Side-chain changes in a minibinder against TPPP3

The target was tubulin polymerization-promoting protein family member 3 (TPPP3).

Target sequence: MAENSDITSLEDSFRKFAIYGDTKATGQEMTGKNWSKLCKDCKVNDGKAITGTDVDIVFSKVKAKSARVITYEEFTKALEELSAKRFKGKSKEEAYEAICKLVAGKEPVSAGITV

Starting binder: PEPGESPAEYARRLREMIHLLAVFIRNLKLDAADDYRRHGGLSRHTRREFRDAIREQQRKLRRFIRRYLAQ

Predicted starting complex, target first:
């Protein structure tokens, strides 16, 4: 098949960002630092509709009360919550699909420097 | 402020945003401390990333606090 950017690509991207910069990470949970990096690298944070503040706040909203990390399920809730603001004028379902396409198949940008 | 939002509603929203951002910053600091302990120190790259993230968020928090106090 010519394409494989479906559900597995979103979960794969979650894992790649979850382990970024930590050789002991399991990829099952994502820190706020790596969540913020994901949103920046994938252009969920576009500096206009969604800012770095918006993504950091939504992380604090979706995480478990005493946790400092999010699960994959909480990660998808955070994307869904941001999607309406990021893609104004789309239906709820279309906005979620659009934000997932931004993230699917992506990897962390090393050092955050354009080389 | 958002359309139709009263000054009181805006102040309440700012206070909520300040709280959630403060929680985020505290957790970054705790994460950095835990990473240091778990790895016997921080790599220069990881240490820089935590420092930059914390500093950026602290600047944002100060800006929100100033907006809140200006209400």
């Amino acid at each position: 098949m010519a394409e494989n950017s479906d559900i597995t690509s979103l979960e794969d991207s979650f894992r790649k960002f979850a382990i970024y910069g930590d050789t002991k990470a399991t990829g099952q949970e994502m820190t706020g630092k790596n969540w913020s990096k994901l949103c920046k690298d994938c252009k969920v944070n576009d500096g206009k509709a969604i800012t770095g503040t918006d993504v950091d706040i939504v992380f604090s909203k979706v995480k478990a009360k005493s946790a400092r990390v999010i699960t994959y399920e909480e990660f998808t809730k955070a994307l869904e919550e941001l999607s309406a603001k990021r893609f104004k004028g789309k239906s709820k379902e279309e906005a979620y699909e659009a934000i997932c396409k931004l993230v699917a198949g992506k990897e962390p940008v090393s050092a955050g420097i354009t080389v | 402020p958002e359309p139709g939002e009263s000054p009181a509603e805006y102040a309440r929203r700012l206070r909520e945003m300040i709280h959630l951002l403060a929680v985020f910053i505290r957790n970054l600091k705790l994460d950095a401390a835990d990473d240091y302990r778990r790895h016997g120190g921080l790599s220069r790259h990881t240490r820089r990333e935590f420092r930059d993230a914390i500093r950026e968020q602290q600047r944002k928090l100060r800006r929100f606090i100033r907006r809140y106090l200006a209400q």

All structures and binding outcomes here were computed, and none was measured at the bench.

1. L28P and R38D together made predicted binding far weaker, and the variant could not be placed reliably. Binder Leu28 had rested against target Lys33, while binder Arg38 had made a backbone hydrogen bond with target Lys24. Proline may have disrupted helix 1, although the mutations were not tested separately. The starting design remained the current lead.

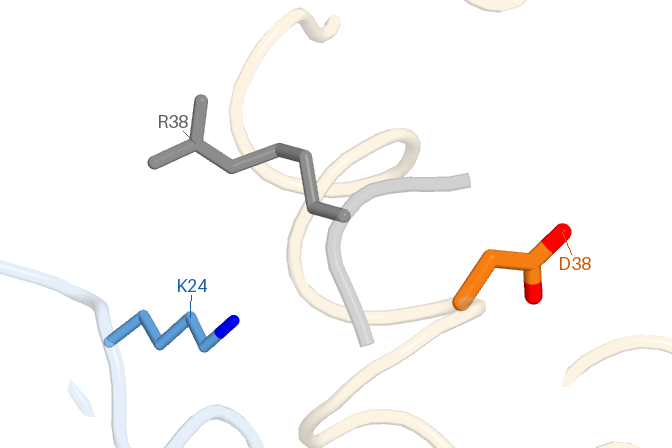
R38D overlaid on the earlier pose near target Lys24, with the old side chain gray, the new one orange and the target blue. Throughout, dashed lines are the polar contacts of just the one model drawn; the description keeps to bonds found in a majority of the models.

2. With H39D and K60A, predicted binding was far stronger, and this variant became the current lead. Binder His39 had only brushed target Asp22, and Asp39 found no steady partner. In helix 2, Lys60 had grazed target Gly52 and Thr53, whereas Ala60 packed against Thr53. Binder Leu21 gained packing on target Thr53 and Ile57, binder Phe24 gained a backbone hydrogen bond with target Ser60, and binder His45 left target Ala111. The small alanine plausibly allowed a closer fit, but either mutation could have contributed.

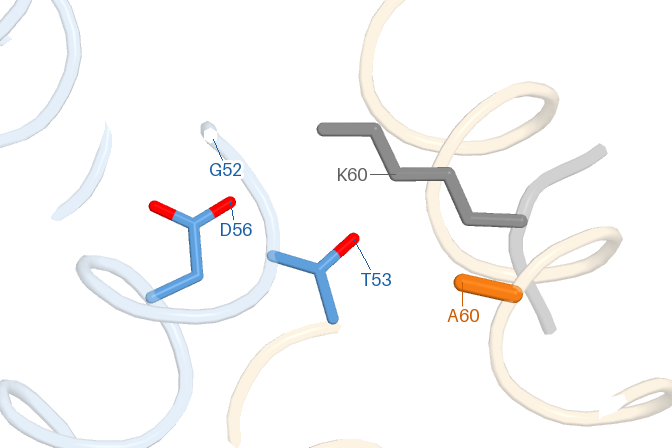
K60A beside target Gly52, Thr53 and Asp56.

3. Combining F24L with L30F gave much weaker predicted binding and no dependable pose. Binder Phe24 had lain against target Gly32, Asp56 and Phe59, and binder Leu30 against target Arg68. Leucine may have underfilled the first site, or phenylalanine crowded the second.

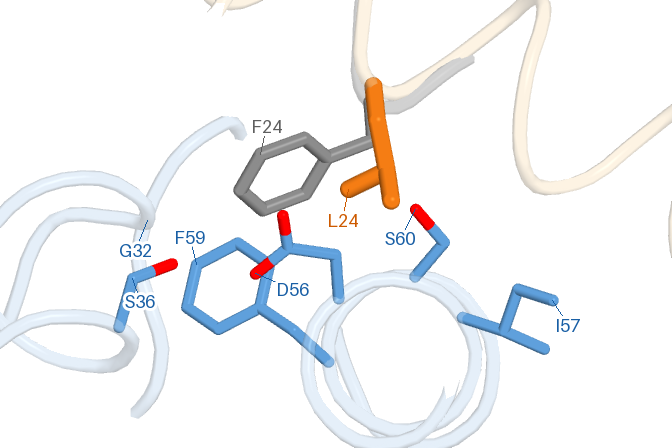
F24L overlaid on the earlier pose among target Gly32, Asp56, Phe59 and Ser60.

4. Q57K left predicted binding about the same and was not kept. Binder Gln57 had hydrogen-bonded to target Thr53 and Asp56. The lysine instead formed a salt bridge with Asp56 and a hydrogen bond to target Ser36. Those gains were perhaps offset elsewhere, since binder Leu21 and Phe24 lost the contacts added in round 2.

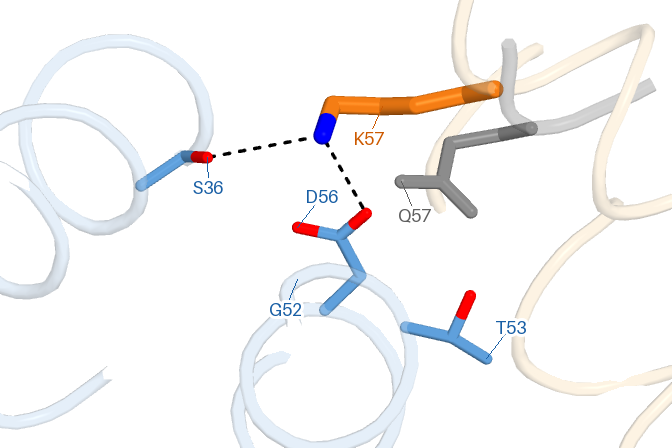
Q57K with target Ser36, Thr53 and Asp56.

5. Predicted binding was stronger with D35K, which joined the current lead. Binder Asp35 had lacked a steady contact, whereas Lys35 hydrogen-bonded to the backbone of Gly21 in a target loop. Lysine is longer and can donate hydrogen bonds, which probably helped. Removing a negative charge near target Asp22 may also have mattered.

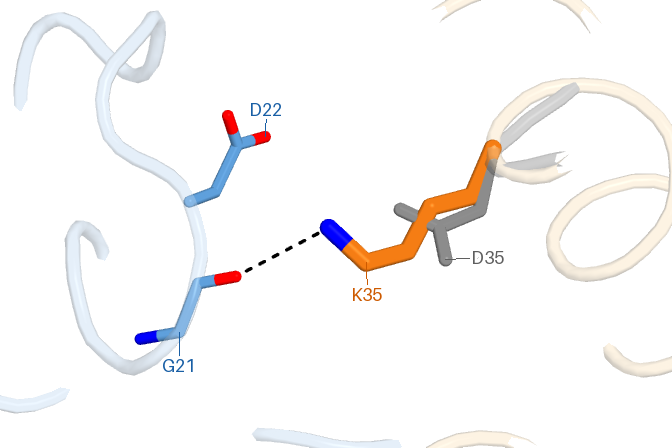
D35K next to target Gly21 and Asp22.

6. Q57Y weakened predicted binding sharply. The tyrosine still packed on target Thr53 and hydrogen-bonded to target Asp56, but the hydrogen bond to Thr53 was gone. Binder Leu21 and Phe64 also lost contact with target Ile57, as did binder Ala60 with Thr53. The bulky ring may have wedged the surfaces apart.

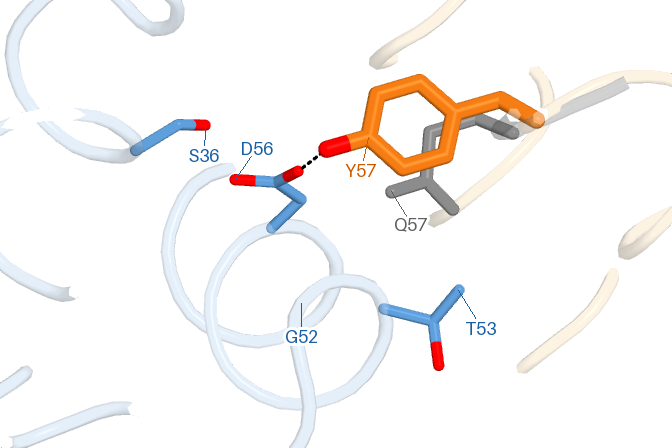
Q57Y with target Ser36, Thr53 and Asp56.

7. V23S plus E49K led to far weaker predicted binding, with no reliable placement. Binder Val23 had only skimmed target Ser60 and Lys63, but binder Glu49 had formed a salt bridge with target Lys33. Putting a positive charge opposite that lysine seemed the likelier cause, though this round did not isolate it.

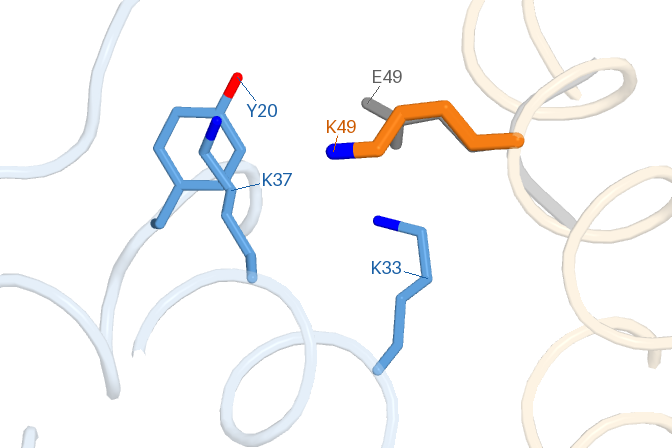
E49K overlaid on the earlier pose near target Tyr20, Lys33 and Lys37.

8. For F24K with D31N, predicted binding was far weaker and the binder's position was uncertain. The mutations removed both the ring lying against target Gly32, Asp56 and Phe59 and a negative charge paired with target Arg68. Either loss could have been responsible.

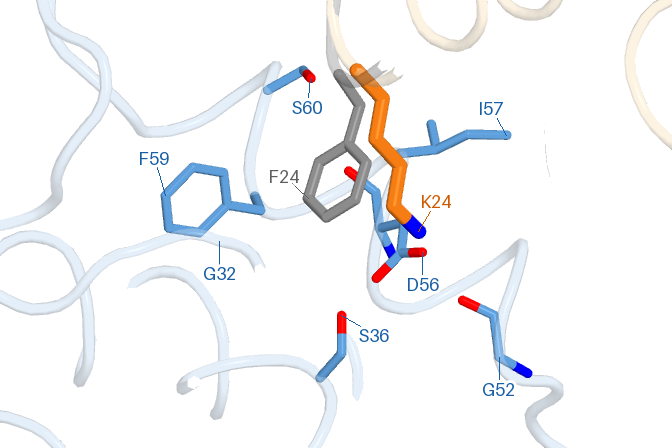
F24K overlaid on the earlier pose among target Gly32, Asp56 and Phe59.

9. F24V alone made predicted binding much weaker. Valine still touched target Asp56 but no longer reached target Gly32 or Phe59. Binder Leu28 also lost target Lys33, and binder Gln57 lost target Thr53. The large ring apparently both filled its own site and helped seat its neighbors.

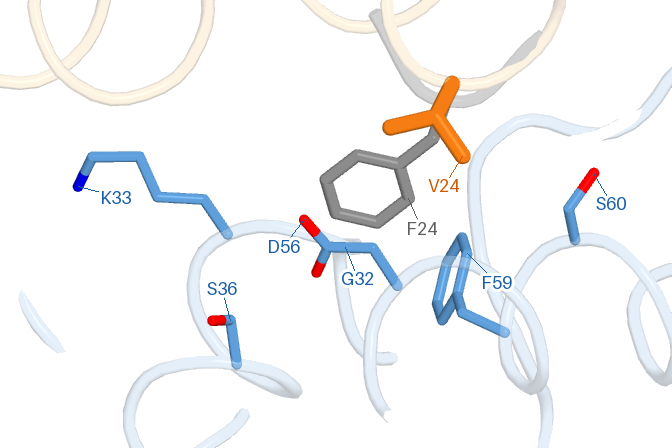
F24V among target Gly32, Lys33, Asp56 and Phe59.

10. M17E and K35Q made little difference to predicted binding, so the current lead stood. Binder Glu17 packed on target Ile57 as methionine had, and binder Gln35 retained the hydrogen bond to the backbone of target Gly21. Binder Glu49 gained packing on target Tyr20. This suggested that a neutral donor could serve at position 35, although the mutations might have offset each other.

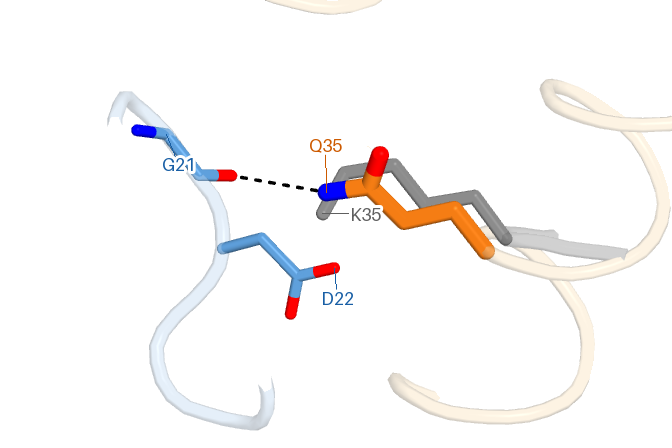
K35Q next to target Gly21 and Asp22.

11. On its own, D31N gave far weaker predicted binding and no trustworthy pose. Asparagine is nearly the same size as aspartate but cannot form binder Asp31's salt bridge with target Arg68, so the charge was probably what mattered. This mutation could also have been enough to explain round 8.

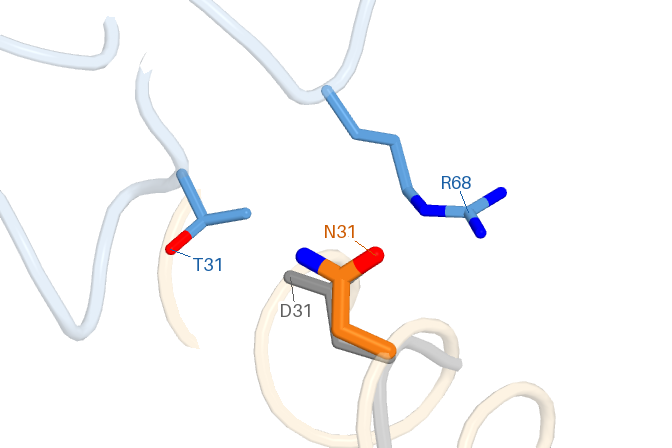
D31N overlaid on the earlier pose near target Thr31 and Arg68.

12. Predicted binding became much weaker with N27Q and D34Q, and no clear binding mode emerged. Binder Asn27 had packed against target Arg68, and binder Asp34 had formed a salt bridge with it. Losing an acid there would fit round 11, but the longer side chain at position 27 may also have interfered.

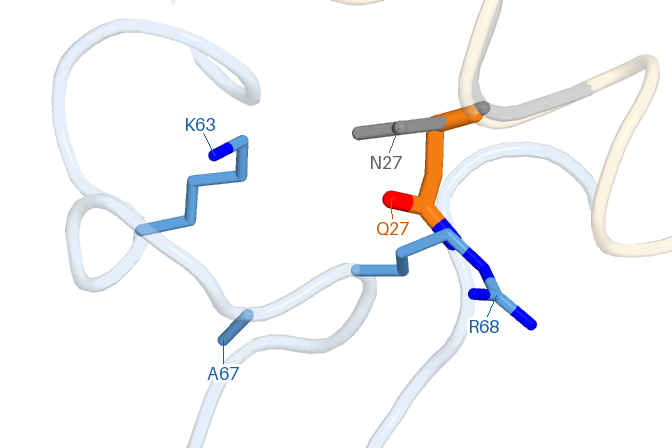
N27Q overlaid on the earlier pose near target Lys63, Ala67 and Arg68.

13. D31S with E49A greatly weakened predicted binding and left the pose unresolved. The binder gave up acids that had paired with target Arg68 and Lys33, respectively. Since neutralizing Asp31 alone had already been so costly, this said little about Glu49 itself.

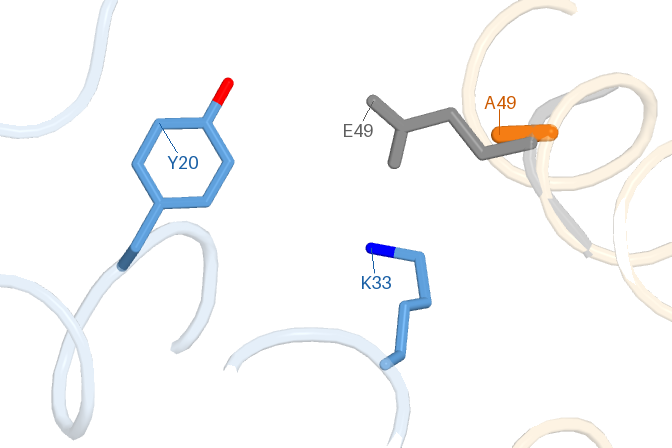
E49A overlaid on the earlier pose near target Tyr20 and Lys33.

14. After F64L, predicted binding was essentially unchanged, and the mutation was not carried forward. Binder Phe64 had covered target Thr53 and Ile57, while leucine only grazed Ile57. Binder Glu49 and Gln57 lost packing on target Lys33 and Thr53, respectively. Possibly in compensation, target Lys24 gained a backbone hydrogen bond with binder Arg38 and a salt bridge with binder Asp39.

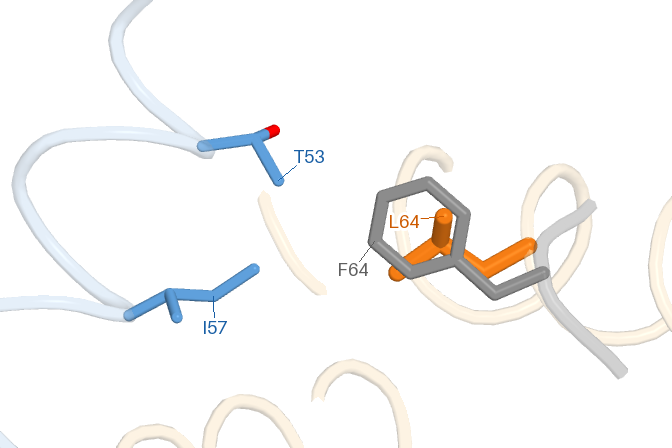
F64L beside target Thr53 and Ile57.

15. V23E kept predicted binding roughly level and did not displace the current lead. Where valine had hardly reached the target, glutamate packed against target Lys63 and formed a salt bridge, while binder Glu49 lost its packing on target Lys33. An ion pair at the rim may gain little because water competes for both charges.

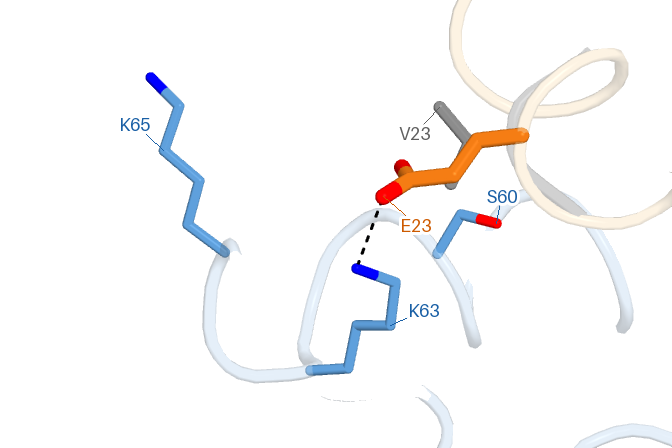
V23E with target Ser60, Lys63 and Lys65.

16. Pairing R38A with A60L produced far weaker predicted binding, without a convincing pose. Binder Arg38 had sat near the like charge of target Lys24, so repulsion there offered no explanation for why removing it would hurt. More plausibly, leucine was too large for the spot where binder Ala60 met target Thr53, though neither mutation was tested alone.

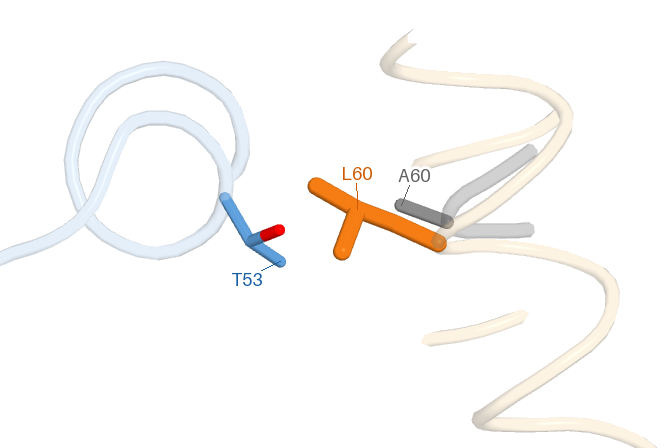
A60L overlaid on the earlier pose beside target Thr53.

The best design overall came from round 5. It carried H39D, K60A and D35K, with a confidently modelled interface and far stronger predicted binding than the start.

Final binder: PEPGESPAEYARRLREMIHLLAVFIRNLKLDAADKYRRDGGLSRHTRREFRDAIREQQRALRRFIRRYLAQ

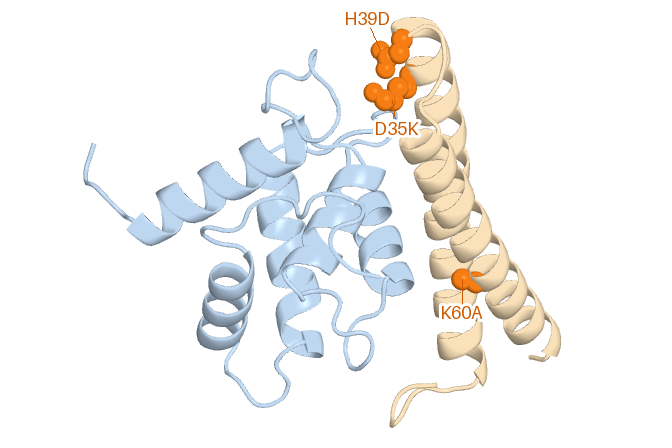
The final complex, with the target pale blue, the binder pale orange and side chains that differ from the start as orange spheres.

On binder helix 1, the predictions most clearly favored phenylalanine at position 24, against target Gly32, Asp56 and Phe59, and aspartate at 31, paired with target Arg68. Binder Asn27, Leu30 and Asp34 also surrounded that arginine, while Leu20 and Leu21 packed on the target helix around Ile57. Position 35 appeared to suit a long hydrogen-bond donor reaching the backbone of target Gly21.

On helix 2, they favored a flexible polar residue, glutamine or lysine, at 57 opposite target Asp56. Paired mutations also pointed, less certainly, to a small residue at 60 beside target Thr53 and an acid at 49 facing target Lys33. Binder positions 17, 23 and 64 tolerated some change.

The predictions argued against shrinking Phe24, neutralizing Asp31 or placing a bulky ring at 57, and more tentatively against bulk at 60, removing the acids at 34 and 49, or putting proline within helix 1.